Side-chain changes in a nanobody designed against YgiN

The target is the quinol monooxygenase YgiN from Pseudomonadota.

Target sequence: MKITRHRYTVKPAFVEQNRQNLAEFIAALAATSTPGLSYRVFLEEDGQTFLHLVTSEDDPSAVITGLPSFKKFQSELLASAPVLRPDQVSMSLIATSGESFR

Starting nanobody, numbered sequentially along its chain: QVQLQESGGGLVQPGGSLRLSCAASGFTISDYGMSWVRQAPGEGREWVSYIEADDGDTYYADSVKGRFTIARDNVKNTLYLLMDSLKSDDTAVYYCARAAERGNSILGWLKLGVWGQGTQVTVSS

This is the structural model for those sequences.
Amino acid sequence: MKITRHRYTVKPAFVEQNRQNLAEFIAALAATSTPGLSYRVFLEEDGQTFLHLVTSEDDPSAVITGLPSFKKFQSELLASAPVLRPDQVSMSLIATSGESFR
Amino acid sequence: QVQLQESGGGLVQPGGSLRLSCAASGFTISDYGMSWVRQAPGEGREWVSYIEADDGDTYYADSVKGRFTIARDNVKNTLYLLMDSLKSDDTAVYYCARAAERGNSILGWLKLGVWGQGTQVTVSS
């Protein structure tokens, strides 16, 4: 199982567009019914910093990068020149309370 | 030892051009996604441009699109940023950065594991 975290801050004017693009991408990803893949997106309290938490049994890259909605999300995010948050964490799951989690 | 070394920065007038170079050692530059990121005084590190591993697609911030070109010379193991039509807003320290993971991982341009020391670009009349 691989756990990946992505974190970035967008300019105020791009926040709403990024939320819409993510909603479309995540809906399309959910429709693929990919086993063992969990993709969660959070907006931090500053209203501008997004955190993606991706848990997968297998490498999900081909599924995700093949979605037109992901390509749109990534292209518009890159074009918006987000502020990068250095994030060099490798993570292992060491405990869980047995959430409904899937 | 994995390292990135930027060069080519300097003082230039508005409308001028510069070519930044980023020499890579300890890894094959085409095996990773590579980024240029810039930081103006008092600001965060703003993404500028990205080139995918294996000579894949290139991407640019709207503020530099049409003016900047990211390129890779696999023989010299070197990344370039060709900067034309420079503006005062382009004044920053420019960093070369490598994706943490080999190949084209999801949002790999957000997970930059190796950074150079930066090169100063100053656009002033």

Every structure and outcome described here comes from computational prediction, not from measurement.

In round 1, putting phenylalanine in place of Tyr59 in the binder's CDR2 loop and valine in place of Leu107 in CDR3 greatly weakens predicted binding. In the starting design, our parent, Tyr59 rests against target Leu78, and Leu107 sits among target His6, Phe70, Phe73 and Gln74. Valine may be too short to fill that aromatic site, but the variant cannot be placed reliably on the target, and neither change is tested alone.

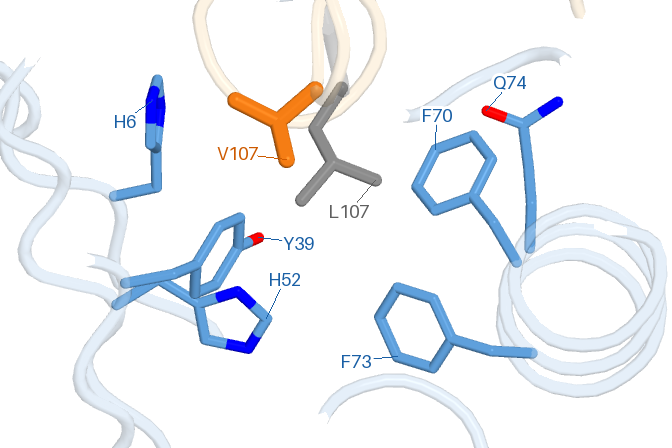
Valine (orange) in place of Leu107 (gray), with target residues in blue, including His6, Phe70 and Phe73. Throughout, dashed lines are the polar contacts of just the one model drawn; the text follows the consensus of the predictions, so the two can differ.

Round 2 puts arginine in place of Lys111 in CDR3; predicted affinity about matches the parent's. The lysine only grazes target Thr4 and Val89, whereas arginine lies against target His6 and hydrogen bonds to Ser90. The positive charge is preserved, the added contacts bring no clear benefit, and the parent stays.

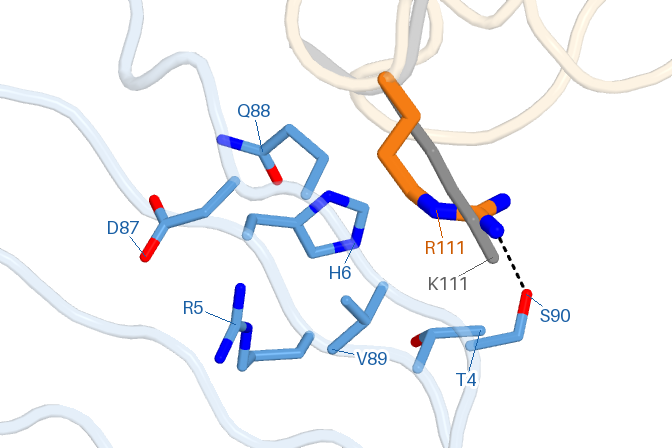
Arginine in place of Lys111, with target Thr4, His6, Val89 and Ser90.

In round 3, valine in place of Leu107 and leucine in place of Trp109, both in CDR3, push predicted binding sharply downward. Trp109 hydrogen bonds to target Gln74 and spreads across Leu77, Leu78, Pro82 and Leu84. In the shifted pose, its replacement meets only target Tyr8, valine keeps only target His6, and the binder's framework loses its backbone hydrogen bond to target Leu84 and salt bridge to Lys11. The smaller pair probably leaves too much hydrophobic surface uncovered.

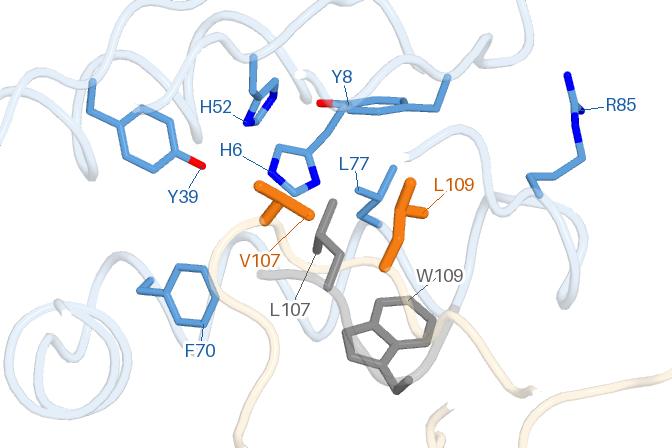
Leucine in place of Trp109 and valine in place of Leu107 near target His6 and Tyr8, with the old binder laid onto the new pose.

In round 4, combining leucine in place of Trp109 with isoleucine in place of Lys111 greatly weakens modelled binding. No dependable pose emerges, so there are no new contacts to read. Since Lys111 hardly engages the target, losing the broad tryptophan ring is the likelier cause, though that is an inference.

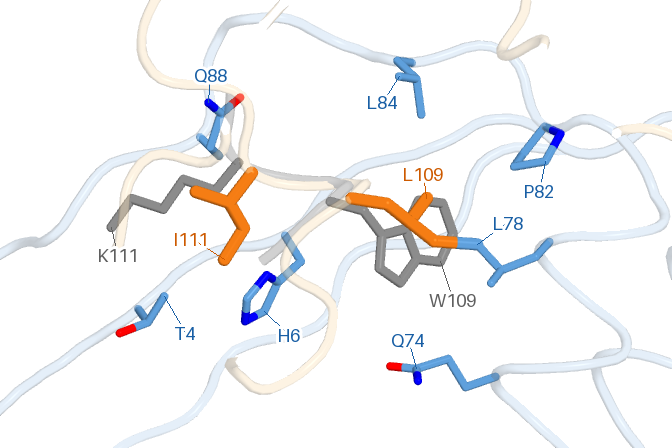
Leucine in place of Trp109 and isoleucine in place of Lys111, with target Thr4, Gln74, Leu78 and Pro82.

Round 5 tries phenylalanine in place of Leu112 in CDR3; computed affinity decreases relative to the parent. Either side chain merely brushes target Leu84. Elsewhere, binder Tyr59 and Lys111 gain contacts, but binder Trp47 leaves target Pro82 and binder Glu101 loses its salt bridge to target Lys2. The bulkier ring may unsettle its surroundings without adding useful packing of its own.

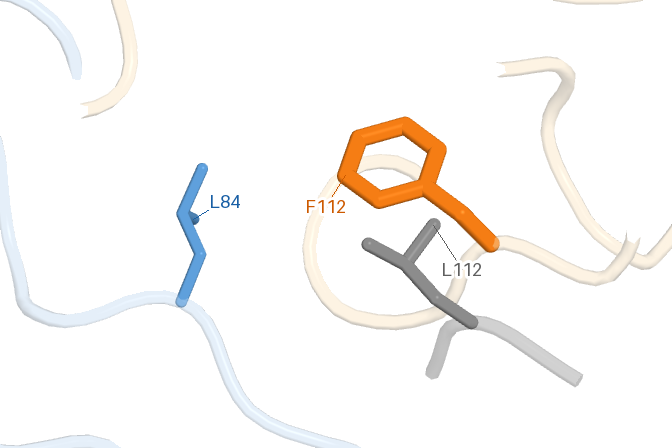
Phenylalanine in place of Leu112, with target Leu84.

In round 6, serine in place of Asn104 in CDR3, together with phenylalanine in place of Leu112, pushes expected binding far downward. Unlike the asparagine, serine engages the target, touching Thr65 and bonding through its backbone to Ser61. But Phe112 has no lasting contact, the pose moves, and framework residues Arg45 and Glu46 lose their links to target Leu84, Lys11 and Ala81. A local gain can evidently accompany an overall loss.

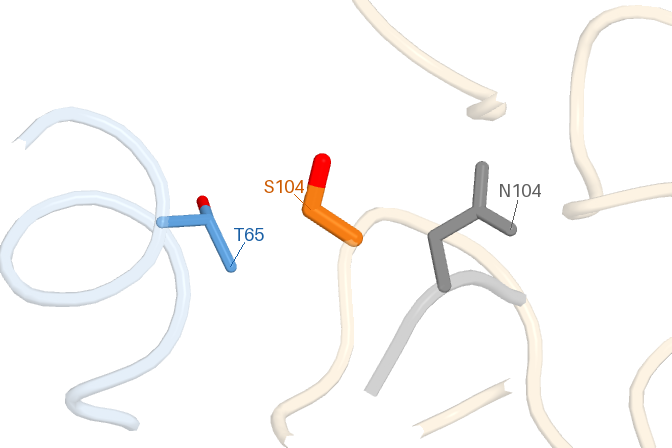
Serine in place of Asn104, with target Thr65.

In round 7, serine in place of Ala100 and aspartate in place of Gly113 leave predicted binding essentially unchanged. Neither CDR3 position holds a steady contact with the target before or after, which may be why more polar side chains are tolerated. The starting design is still the parent.

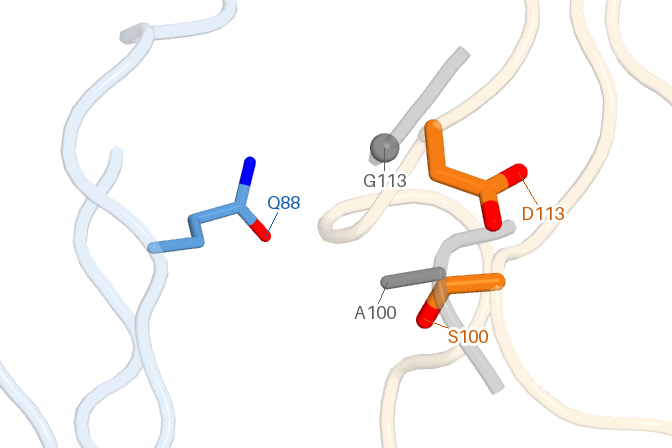
Serine in place of Ala100 and aspartate in place of Gly113, with target Gln88.

Round 8 pairs phenylalanine in place of Leu107 with arginine in place of Lys111; predicted affinity increases, and this variant becomes the parent. Position 107 keeps target His6 and trades Phe70, Phe73 and Gln74 for His52, while Arg111 lies against target His6 and Gln88. Arginine alone makes little difference in round 2, which points to the phenylalanine or to the combination. An aromatic ring plausibly suits a site lined with histidine rings.

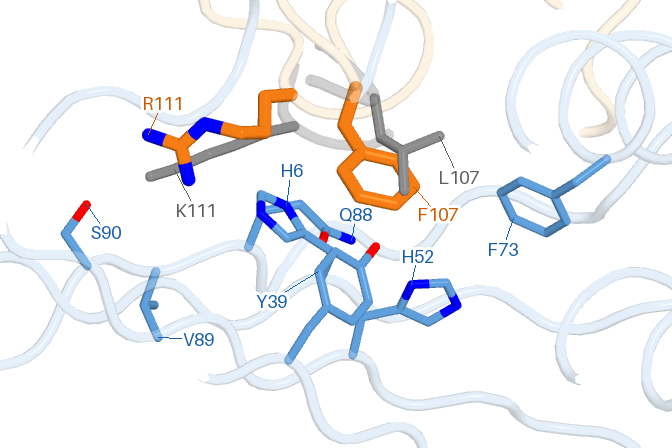
Phenylalanine in place of Leu107 and arginine in place of Lys111, with target His6, His52 and Gln88.

In round 9, tyrosine in place of Asp57 in CDR2 pushes modelled binding downward. The aspartate has no steady partner, whereas tyrosine reaches target Lys71, which also forms a salt bridge with binder Glu52. However, the binder shifts and gives up its framework contacts with target Leu84 and Lys11. Those losses seem to outweigh the gains here, and the change is dropped.

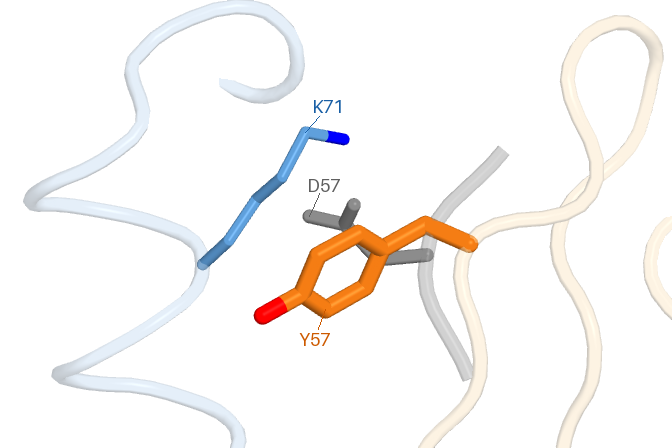
Tyrosine in place of Asp57 near target Lys71, with the old binder laid onto the new pose.

In round 10, alanine in place of Leu110 in CDR3 strengthens predicted binding and is carried forward. Leucine contacts target His6, Tyr8, Leu84 and Gln88; alanine, in a shifted pose, sits against target Arg85 and Pro86. The framework again loses its hold on target Leu84 and Lys11, but binder Trp47 now meets target Arg85, and binder Glu52 and Asp57 form salt bridges with target Lys71. A small side chain may let the binder settle more snugly against the target loop.

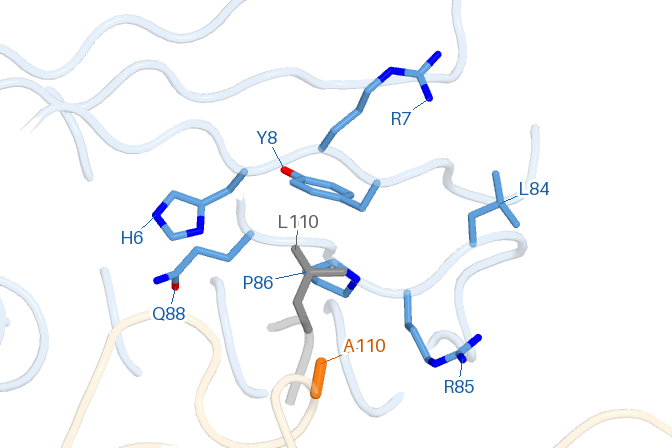
Alanine in place of Leu110, with target His6, Tyr8, Arg85 and Pro86.

Round 11 brings asparagine in place of Asp57 and, in CDR3, proline in place of Ser105; computed affinity is about level with the parent's. Asparagine only skims target Lys71, and the salt bridges from binder positions 52 and 57 disappear. Proline, like serine, makes only glancing contact near target Ser61. Those salt bridges thus appear dispensable in this setting. Neither change is kept.

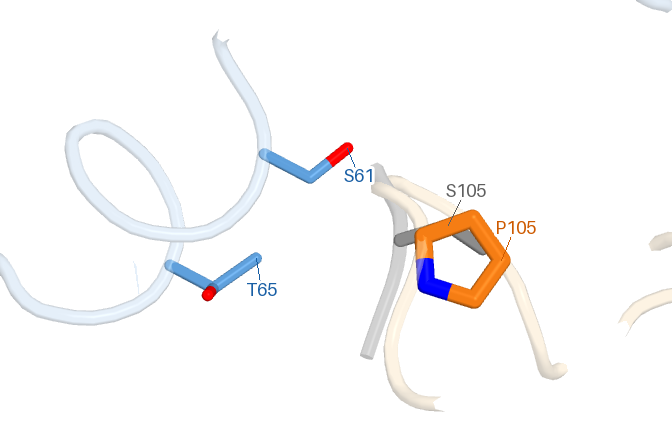
Proline in place of Ser105, with target Ser61 and Thr65.

In round 12, lysine in place of Asn104 and glutamine in place of Arg111 move predicted binding basically nowhere. Position 104 stays at the fringe of target Ser61 and Thr65. Glutamine keeps arginine's contact with target Gln88 and adds hydrogen bonds to the backbone of Pro86 and Gln88, while binder Glu52 loses its salt bridge. A positive charge seems unnecessary at position 111, and the parent stands.

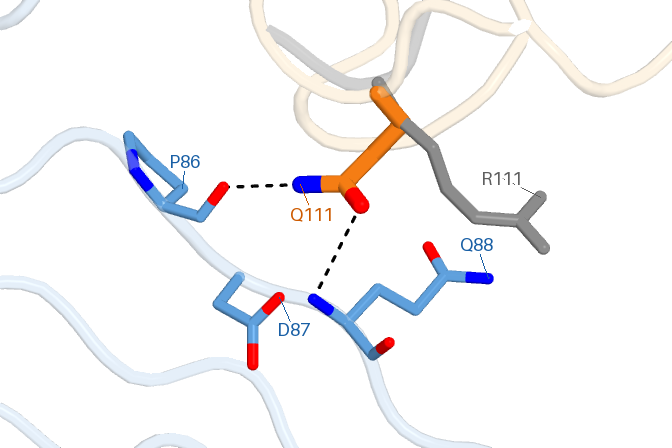
Glutamine in place of Arg111, with target Pro86, Asp87 and Gln88.

In round 13, glutamate in place of Asp57 and valine in place of Ile106 in CDR3 leave expected binding about the same. Glutamate touches target Lys71 without aspartate's salt bridge. Valine meets the same target His6, Ile64 and Phe70 as isoleucine, suggesting that this patch accepts either branched hydrophobic residue. The parent is retained.

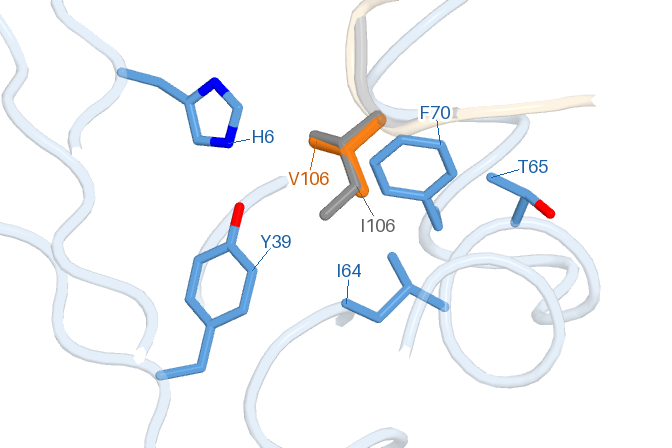
Valine in place of Ile106, with target His6, Ile64 and Phe70.

Round 14 introduces leucine in place of Trp109 and tyrosine in place of Ala110; predicted affinity falls far below the parent's. Leucine keeps target Gln74 and Leu78 but loses Leu77, Pro82, Arg85 and Pro86. Tyrosine adds target Leu78 to alanine's contacts, while binder Asp62 loses its backbone hydrogen bond to target Ala79. Either change could be responsible, though every variant with Leu109 has fared much worse than its parent.

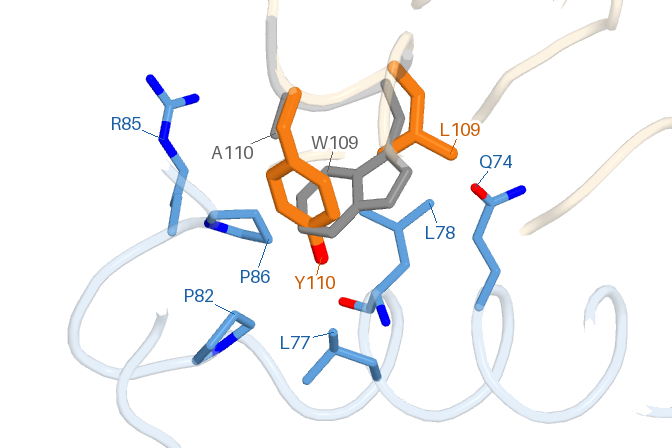
Leucine in place of Trp109 and tyrosine in place of Ala110, with target Gln74, Leu78, Arg85 and Pro86.

In round 15, tyrosine in place of Asp57 and alanine in place of Gly108 in CDR3 push predicted binding upward, giving a new parent. Tyrosine exchanges the salt bridge with target Lys71 for packing against it, and alanine, like glycine, scarcely reaches target Gln74. Unlike in round 9, the parent has already lost the framework contacts that tyrosine costs there, so the ring may now come without that penalty. Alanine could also stiffen the loop; the two effects cannot be separated.

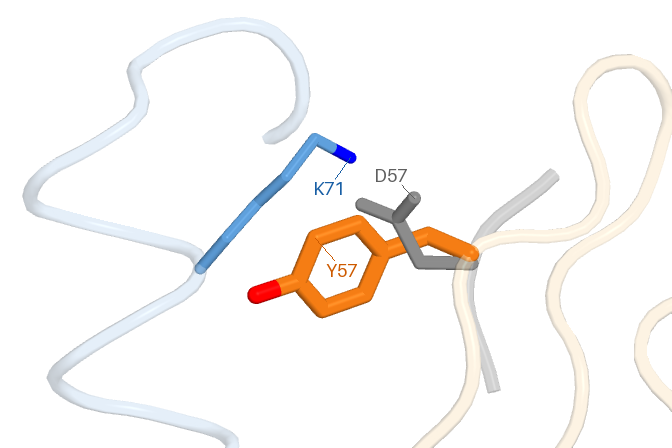
Tyrosine in place of Asp57, with target Lys71.

In round 16, tyrosine in place of Asn104 weakens modelled binding and is not kept. Asparagine in this parent rests on target Thr65, which the larger ring only grazes. Binder Phe107 also loses target Tyr8, and binder Arg45 comes close to the like-charged target Arg85. Poorer packing and charge repulsion may both contribute.

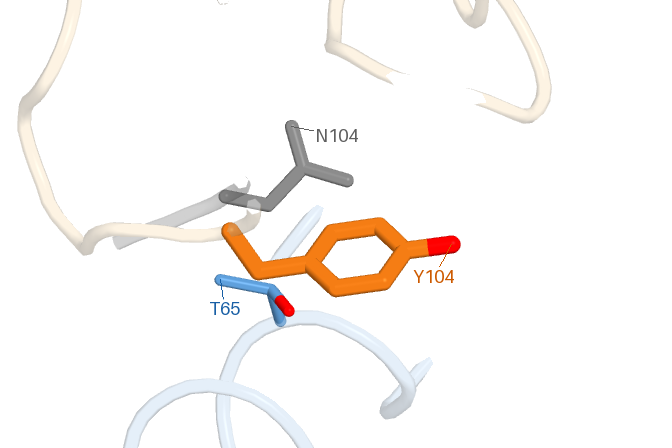
Tyrosine in place of Asn104, with target Thr65.

Round 17 puts methionine in place of Phe107 and glutamate in place of Arg111; predicted affinity drops steeply relative to the parent. Methionine keeps much of the ring's surroundings but loses target Leu77 and the backbone hydrogen bond to Gln74. Glutamate still engages target Gln88 but brings a negative charge beside Asp87. Repulsion and a more flexible side chain in the aromatic site are both plausible causes.

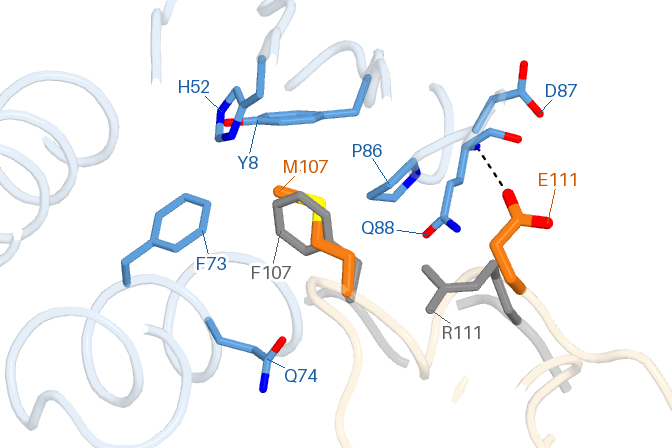
Methionine in place of Phe107 and glutamate in place of Arg111, with target Tyr8, Phe73, Asp87 and Gln88.

The best design is therefore that of round 15, which carries Tyr57, Phe107, Ala108, Ala110 and Arg111. It is predicted to bind far better than the start, with a confidently modelled interface.

Final sequence: QVQLQESGGGLVQPGGSLRLSCAASGFTISDYGMSWVRQAPGEGREWVSYIEADDGYTYYADSVKGRFTIARDNVKNTLYLLMDSLKSDDTAVYYCARAAERGNSIFAWARLGVWGQGTQVTVSS

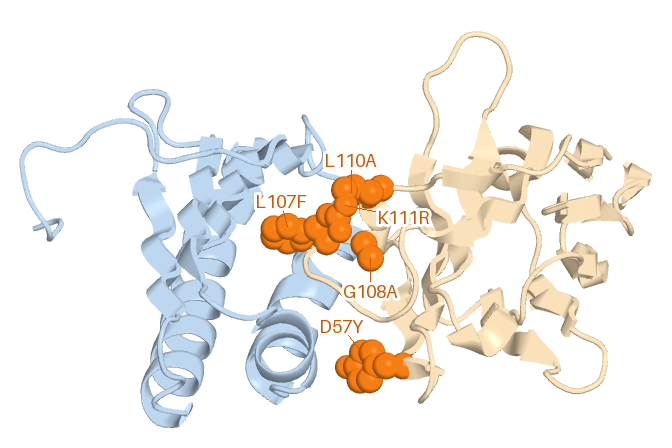
The whole final complex, with the target pale blue, the binder pale orange and the side chains that differ from the start as orange spheres.

Against this target, the predictions favor a hydrophobic CDR3 built around aromatic side chains. Binder Phe107 fills the site formed by target His6, Tyr8, His52, Phe73, Leu77 and Pro86, and binder Trp109 covers target Gln74, Leu77, Leu78, Arg85 and Pro86. Beside them, the binder does well with isoleucine or valine at 106, a small alanine at 110 against target Pro86, and a polar residue such as arginine or glutamine at 111 facing target Gln88.

In CDR2, the predictions favor Tyr57 against target Lys71, though only in the company of binder Ala108 and Ala110. The best design also keeps binder Tyr59 hydrogen bonded to target Gln74, and framework Trp47 and Asp62 against target Arg85 and Ala79, respectively. The predictions disfavor tyrosine at binder position 104 and phenylalanine at 112. On the less direct evidence of paired changes, they also argue against valine or methionine at 107, leucine at 109, tyrosine at 110 and a negative charge at 111 near target Asp87.